Side-chain swaps in a minibinder for the ApaG domain of F-box only protein 3

An exposed phenylalanine sits on a beta strand in the ApaG domain of human F-box only protein 3, beside a loop rich in proline and histidine. A 66-residue minibinder lays two helices across this site. All structures and effects described here are computed predictions for the binding interface, not measurements.

Target sequence: VATTGDITVSVSTSFLPELSSVHPPHYFFTYRIRIEMSKDALPEKACQLDSRYWRITNAKGDVEEVQGPGVVGEFPIISPGRVYEYTSCTTFSTTSGYMEGYYTFHFLYFKDKIFNVAIPRFHMACPTFRV

Starting binder: QPEKKKAEEKVLDVIRRYAELVAKGRAEVEAEYKAKKDSGAITEEDIDAALEAVYAEGKKIIKPQI

Each variant is compared with the template, meaning the best design so far.

Consider swapping binder tyrosine 55 to serine, which is predicted to worsen binding. From helix 2, the tyrosine rests against Ser21, Pro24 and His26 in the target's loop, while serine keeps only His26. The ring probably covers a surface that a small polar group cannot span. Tyr55 stays.

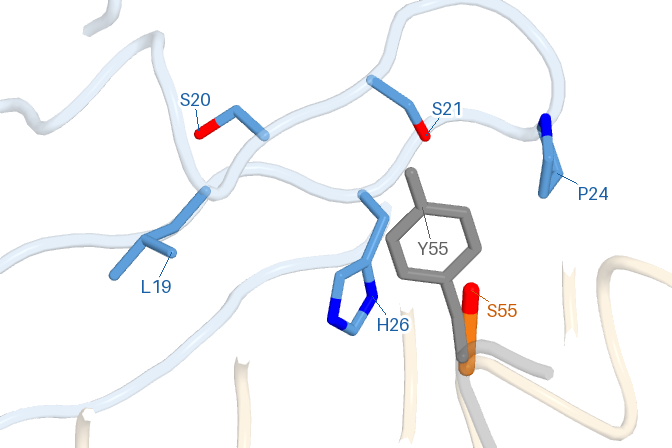
Tyrosine 55 (gray) to serine (orange), with target Ser21, Pro24 and His26 in blue. Each close-up shows one of several predicted models, with close polar atoms joined by dashes; the discussion ignores those that don't recur across predictions.

For predicted binding, isoleucine 66 to leucine is inconsequential. This last binder residue keeps its contact with target Val66 and its backbone hydrogen bond to Arg52. It adds contacts with target Ile56 and Thr90 and backbone bonds to Tyr31 and Trp54. The contacts do not explain why these additions bring no benefit, and the swap is dropped.

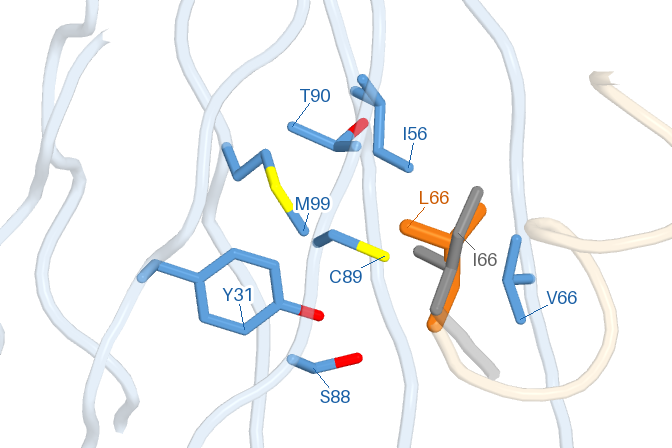
Isoleucine 66 to leucine, near target Tyr31, Ile56, Val66 and Thr90.

Computed against the template, tyrosine 18 to valine is negative for binding. On helix 1, the tyrosine lies against target Phe28, the exposed phenylalanine, which valine hardly reaches. Lost packing between the rings is the likely cost, and Tyr18 is kept.

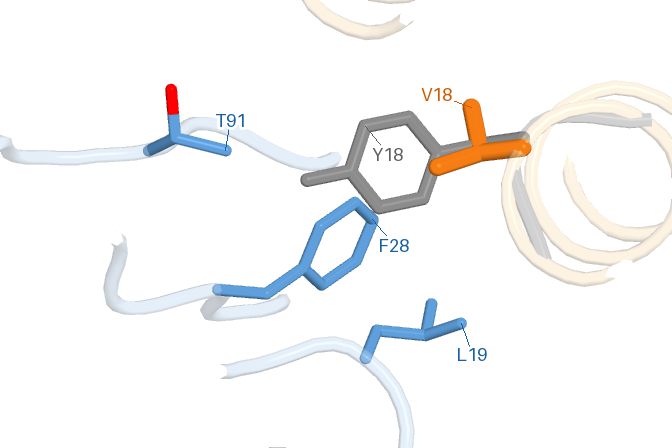
Tyrosine 18 to valine, with target Leu19, Phe28 and Thr91.

Swapping lysine 4 to serine slightly stabilizes the modelled complex. Early in helix 1, the lysine only grazes target Glu74, and the serine only grazes Tyr84. Binder Ala7 gains contact with target Val72, so the shorter side chain may help indirectly by letting the helix settle. This variant becomes the template.

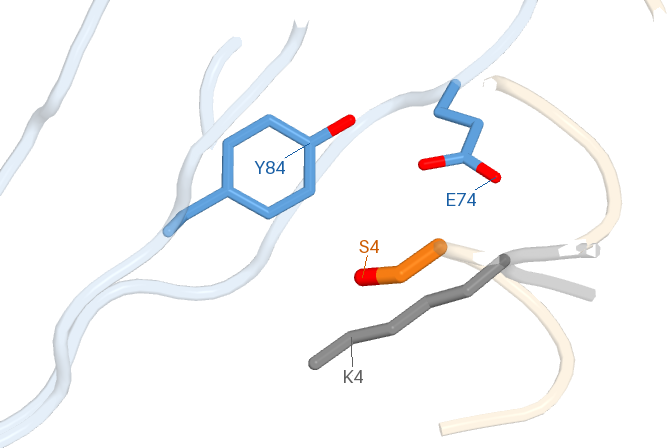
Lysine 4 to serine, with target Glu74 and Tyr84.

The isoleucine 66 to methionine variant shows unchanged predicted binding. Methionine gives up isoleucine's packing against target Ile56, Val66 and Thr90, but adds backbone hydrogen bonds to Tyr31 and Trp54 alongside the bond to Arg52. Gains and losses may cancel, and Ile66 remains.

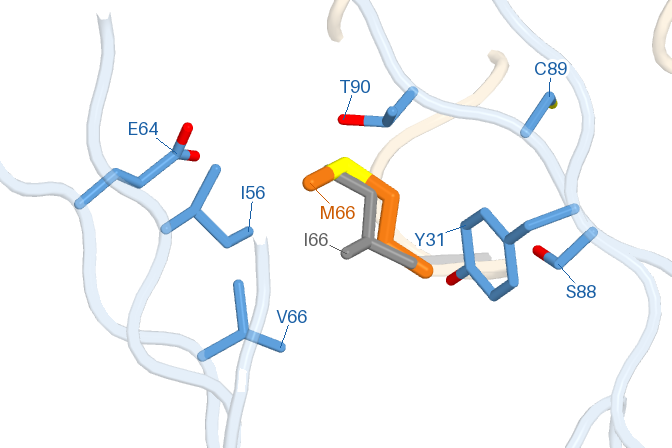
Isoleucine 66 to methionine, near target Tyr31, Ile56, Val66 and Thr90.

The outcome of valine 11 to methionine is a slight predicted gain in binding. On helix 1, valine touches Thr87 and Ser88 in a target strand, and methionine touches just Ser88. A flexible nonpolar chain might fit the sheet better, though the contacts do not account for the gain. Met11 joins Ser4 in the template.

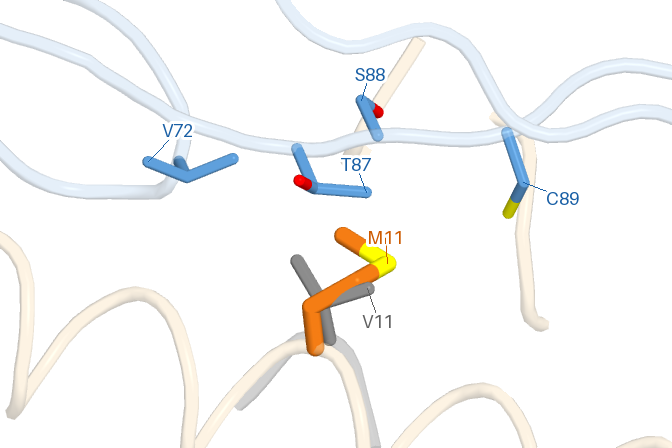
Valine 11 to methionine, with target Val72, Thr87 and Ser88.

Consider tyrosine 55 to phenylalanine, which is expected to leave binding alone. Phenylalanine meets the same target residues, Ser21, Pro24 and His26. Set beside the serine variant, this suggests that the loop needs the ring and has little use for the hydroxyl. The template keeps tyrosine.

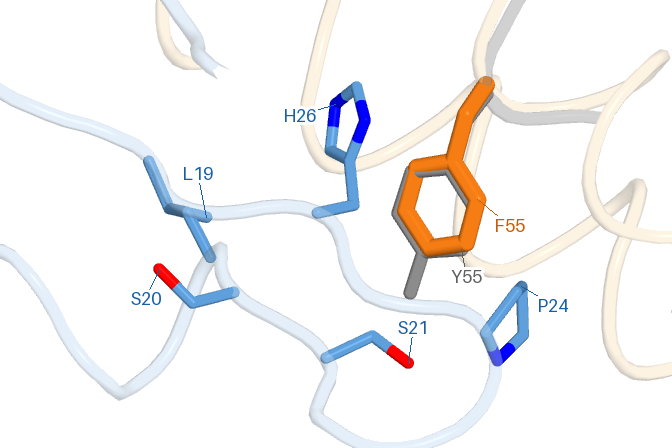
Tyrosine 55 to phenylalanine, beside target Ser21, Pro24 and His26.

For modelled binding, glutamate 52 to serine makes little difference. The helix 2 glutamate leans on target Pro24, and serine all but loses that contact. Proline offers the acid no charged partner, which may be why so little is at stake. The swap is not carried forward.

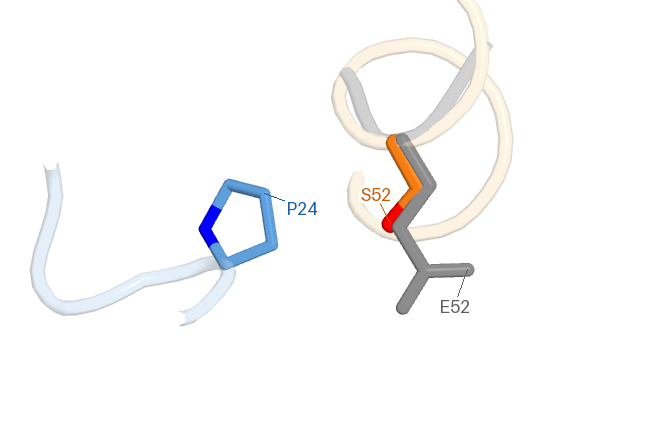
Glutamate 52 to serine, beside target Pro24.

Against the template, glutamate 3 to isoleucine computes as flat for binding. Near the binder's N terminus, contact moves from target Tyr84 to Arg82 and Val83, and neighbouring binder residues change partners too. This end of the helix seems loosely placed, with little to gain from a nonpolar side chain. Glu3 stays.

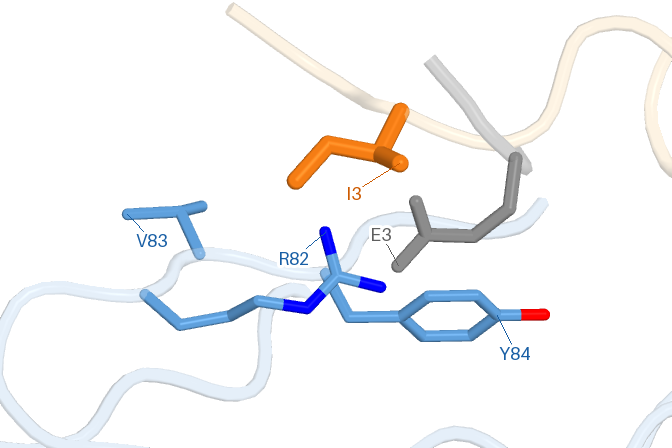
Glutamate 3 to isoleucine, with the old binder overlaid on the new pose, near target Arg82, Val83 and Tyr84.

Swapping glutamine 65 to tyrosine stabilizes the predicted complex. At the end of helix 2, both residues make a backbone hydrogen bond to target Ser88, but tyrosine also lies against Val72. Helix 1 gains contacts as well: binder Lys10 with target Val72, binder Lys6 with target Glu74, and binder Ser4 with target Tyr84. The broad ring probably helps bury the nonpolar valine, outweighing losses such as the hydrogen bond from binder Lys59 to target Thr91. Tyr65 enters the template.

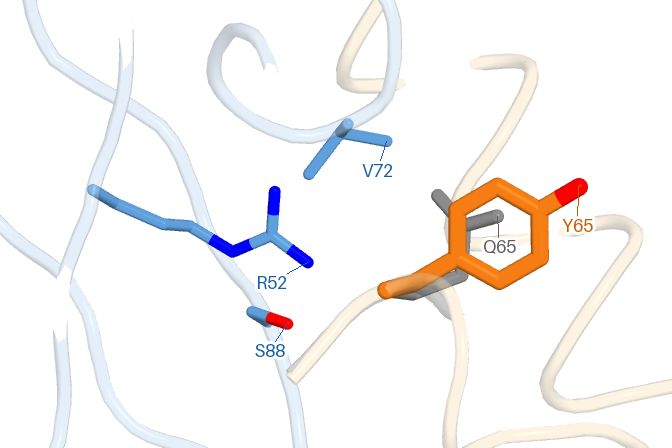
Glutamine 65 to tyrosine, with target Arg52, Val72 and Ser88.

The tyrosine 18 to tryptophan variant shows essentially the same computed binding. In this template, tyrosine touches target Leu19 and Phe28 and hydrogen bonds to His26. Tryptophan loses the bond but preserves the packing, which suggests that a large aromatic face is the main requirement. Tyr18 is retained.

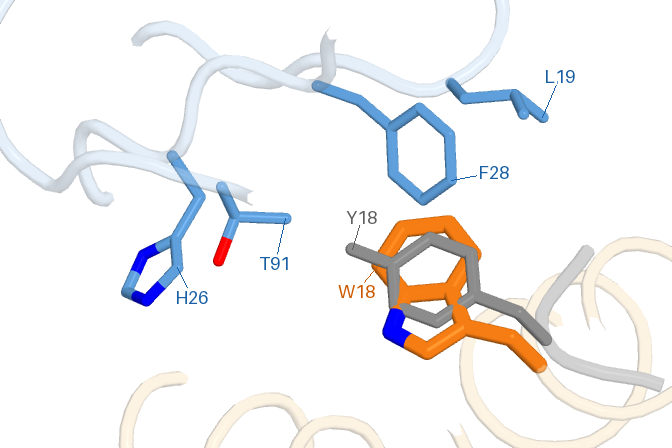
Tyrosine 18 to tryptophan, with target Leu19, His26 and Phe28.

The outcome of glutamate 8 to aspartate is no real change in predicted binding. Either acid on helix 1 forms a salt bridge with target Arg32, and aspartate adds a hydrogen bond to the backbone of target Thr87. The charge pair apparently tolerates either chain length. Glu8 remains.

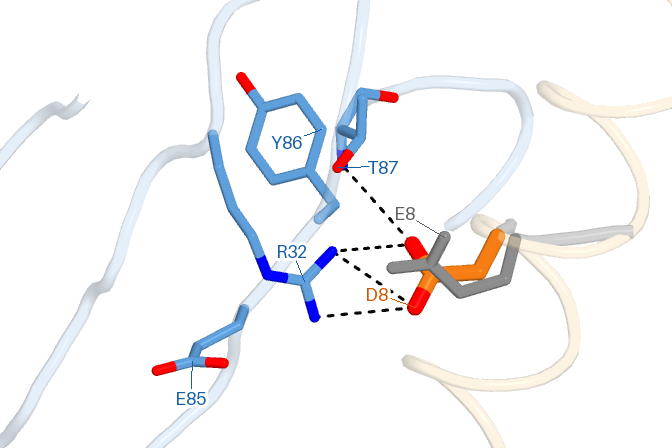
Glutamate 8 to aspartate, near target Arg32 and Thr87.

Consider isoleucine 66 to methionine on the template that now carries Met11 and Tyr65, where it again leaves modelled binding about level. Contact with target Val66 disappears, while a backbone hydrogen bond to Trp54 joins the one to Arg52. Every residue tried here keeps the Arg52 bond, so the backbone may matter more than side-chain shape. The template is unchanged.

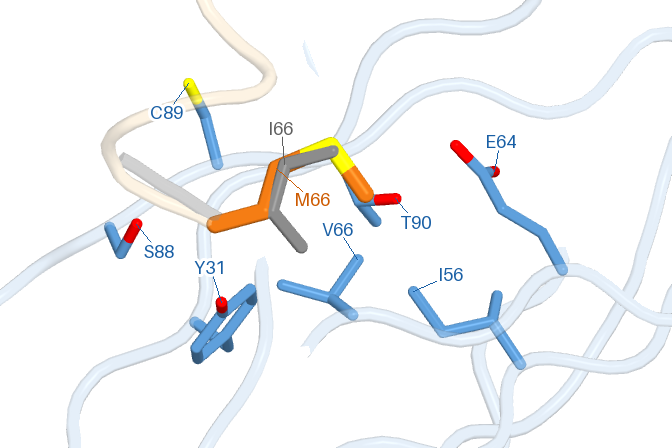
Isoleucine 66 to methionine, with target Ile56, Val66 and Thr90.

For predicted binding, tyrosine 18 to threonine is harmful. Threonine only brushes target Leu19 and Phe28 and makes no hydrogen bond to His26. Along the same helix, binder Glu8 loses its salt bridge with target Arg32, and binder Met11 loses contact with target Thr87. Like valine, threonine seems too short to replace the ring, and the swap is set aside.

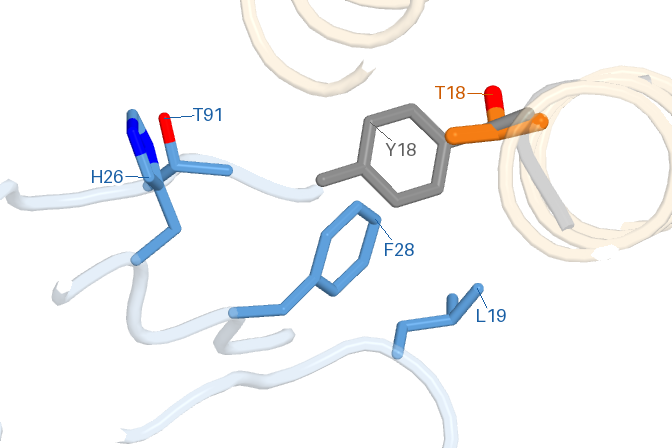
Tyrosine 18 to threonine, with target Leu19, His26 and Phe28.

The best design combines lysine 4 to serine, valine 11 to methionine and glutamine 65 to tyrosine. It is predicted to bind far better than the start, and its interface is modelled with confidence.

Final binder: QPESKKAEEKMLDVIRRYAELVAKGRAEVEAEYKAKKDSGAITEEDIDAALEAVYAEGKKIIKPYI

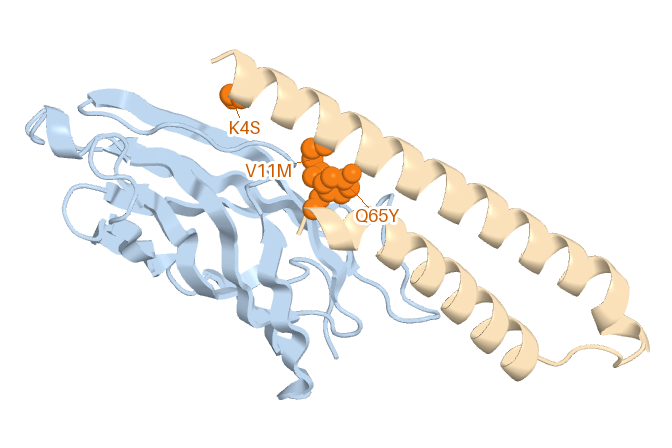
The whole final complex, with the target pale blue, the binder pale orange and the side chains that differ from the start as orange spheres.

The predictions favor aromatic side chains at three binder positions. Position 18 takes tyrosine or tryptophan against target Leu19 and Phe28, position 55 takes tyrosine or phenylalanine against target Ser21, Pro24 and His26, and position 65 benefits from tyrosine over target Val72. Serine at 4 and methionine at 11 are milder preferences.

Around these, the favored model pairs binder Glu8 with target Arg32, and binder Lys59 and Lys63 with target Glu64, while binder Ile62 sits against target Phe28, Cys89 and Thr90. Of those binder positions only 8 is varied, and either acid serves. Positions 3, 52 and 66 tolerate the swaps tried without gaining from them. What the predictions advise against is a small side chain in place of the ring at 18 or 55.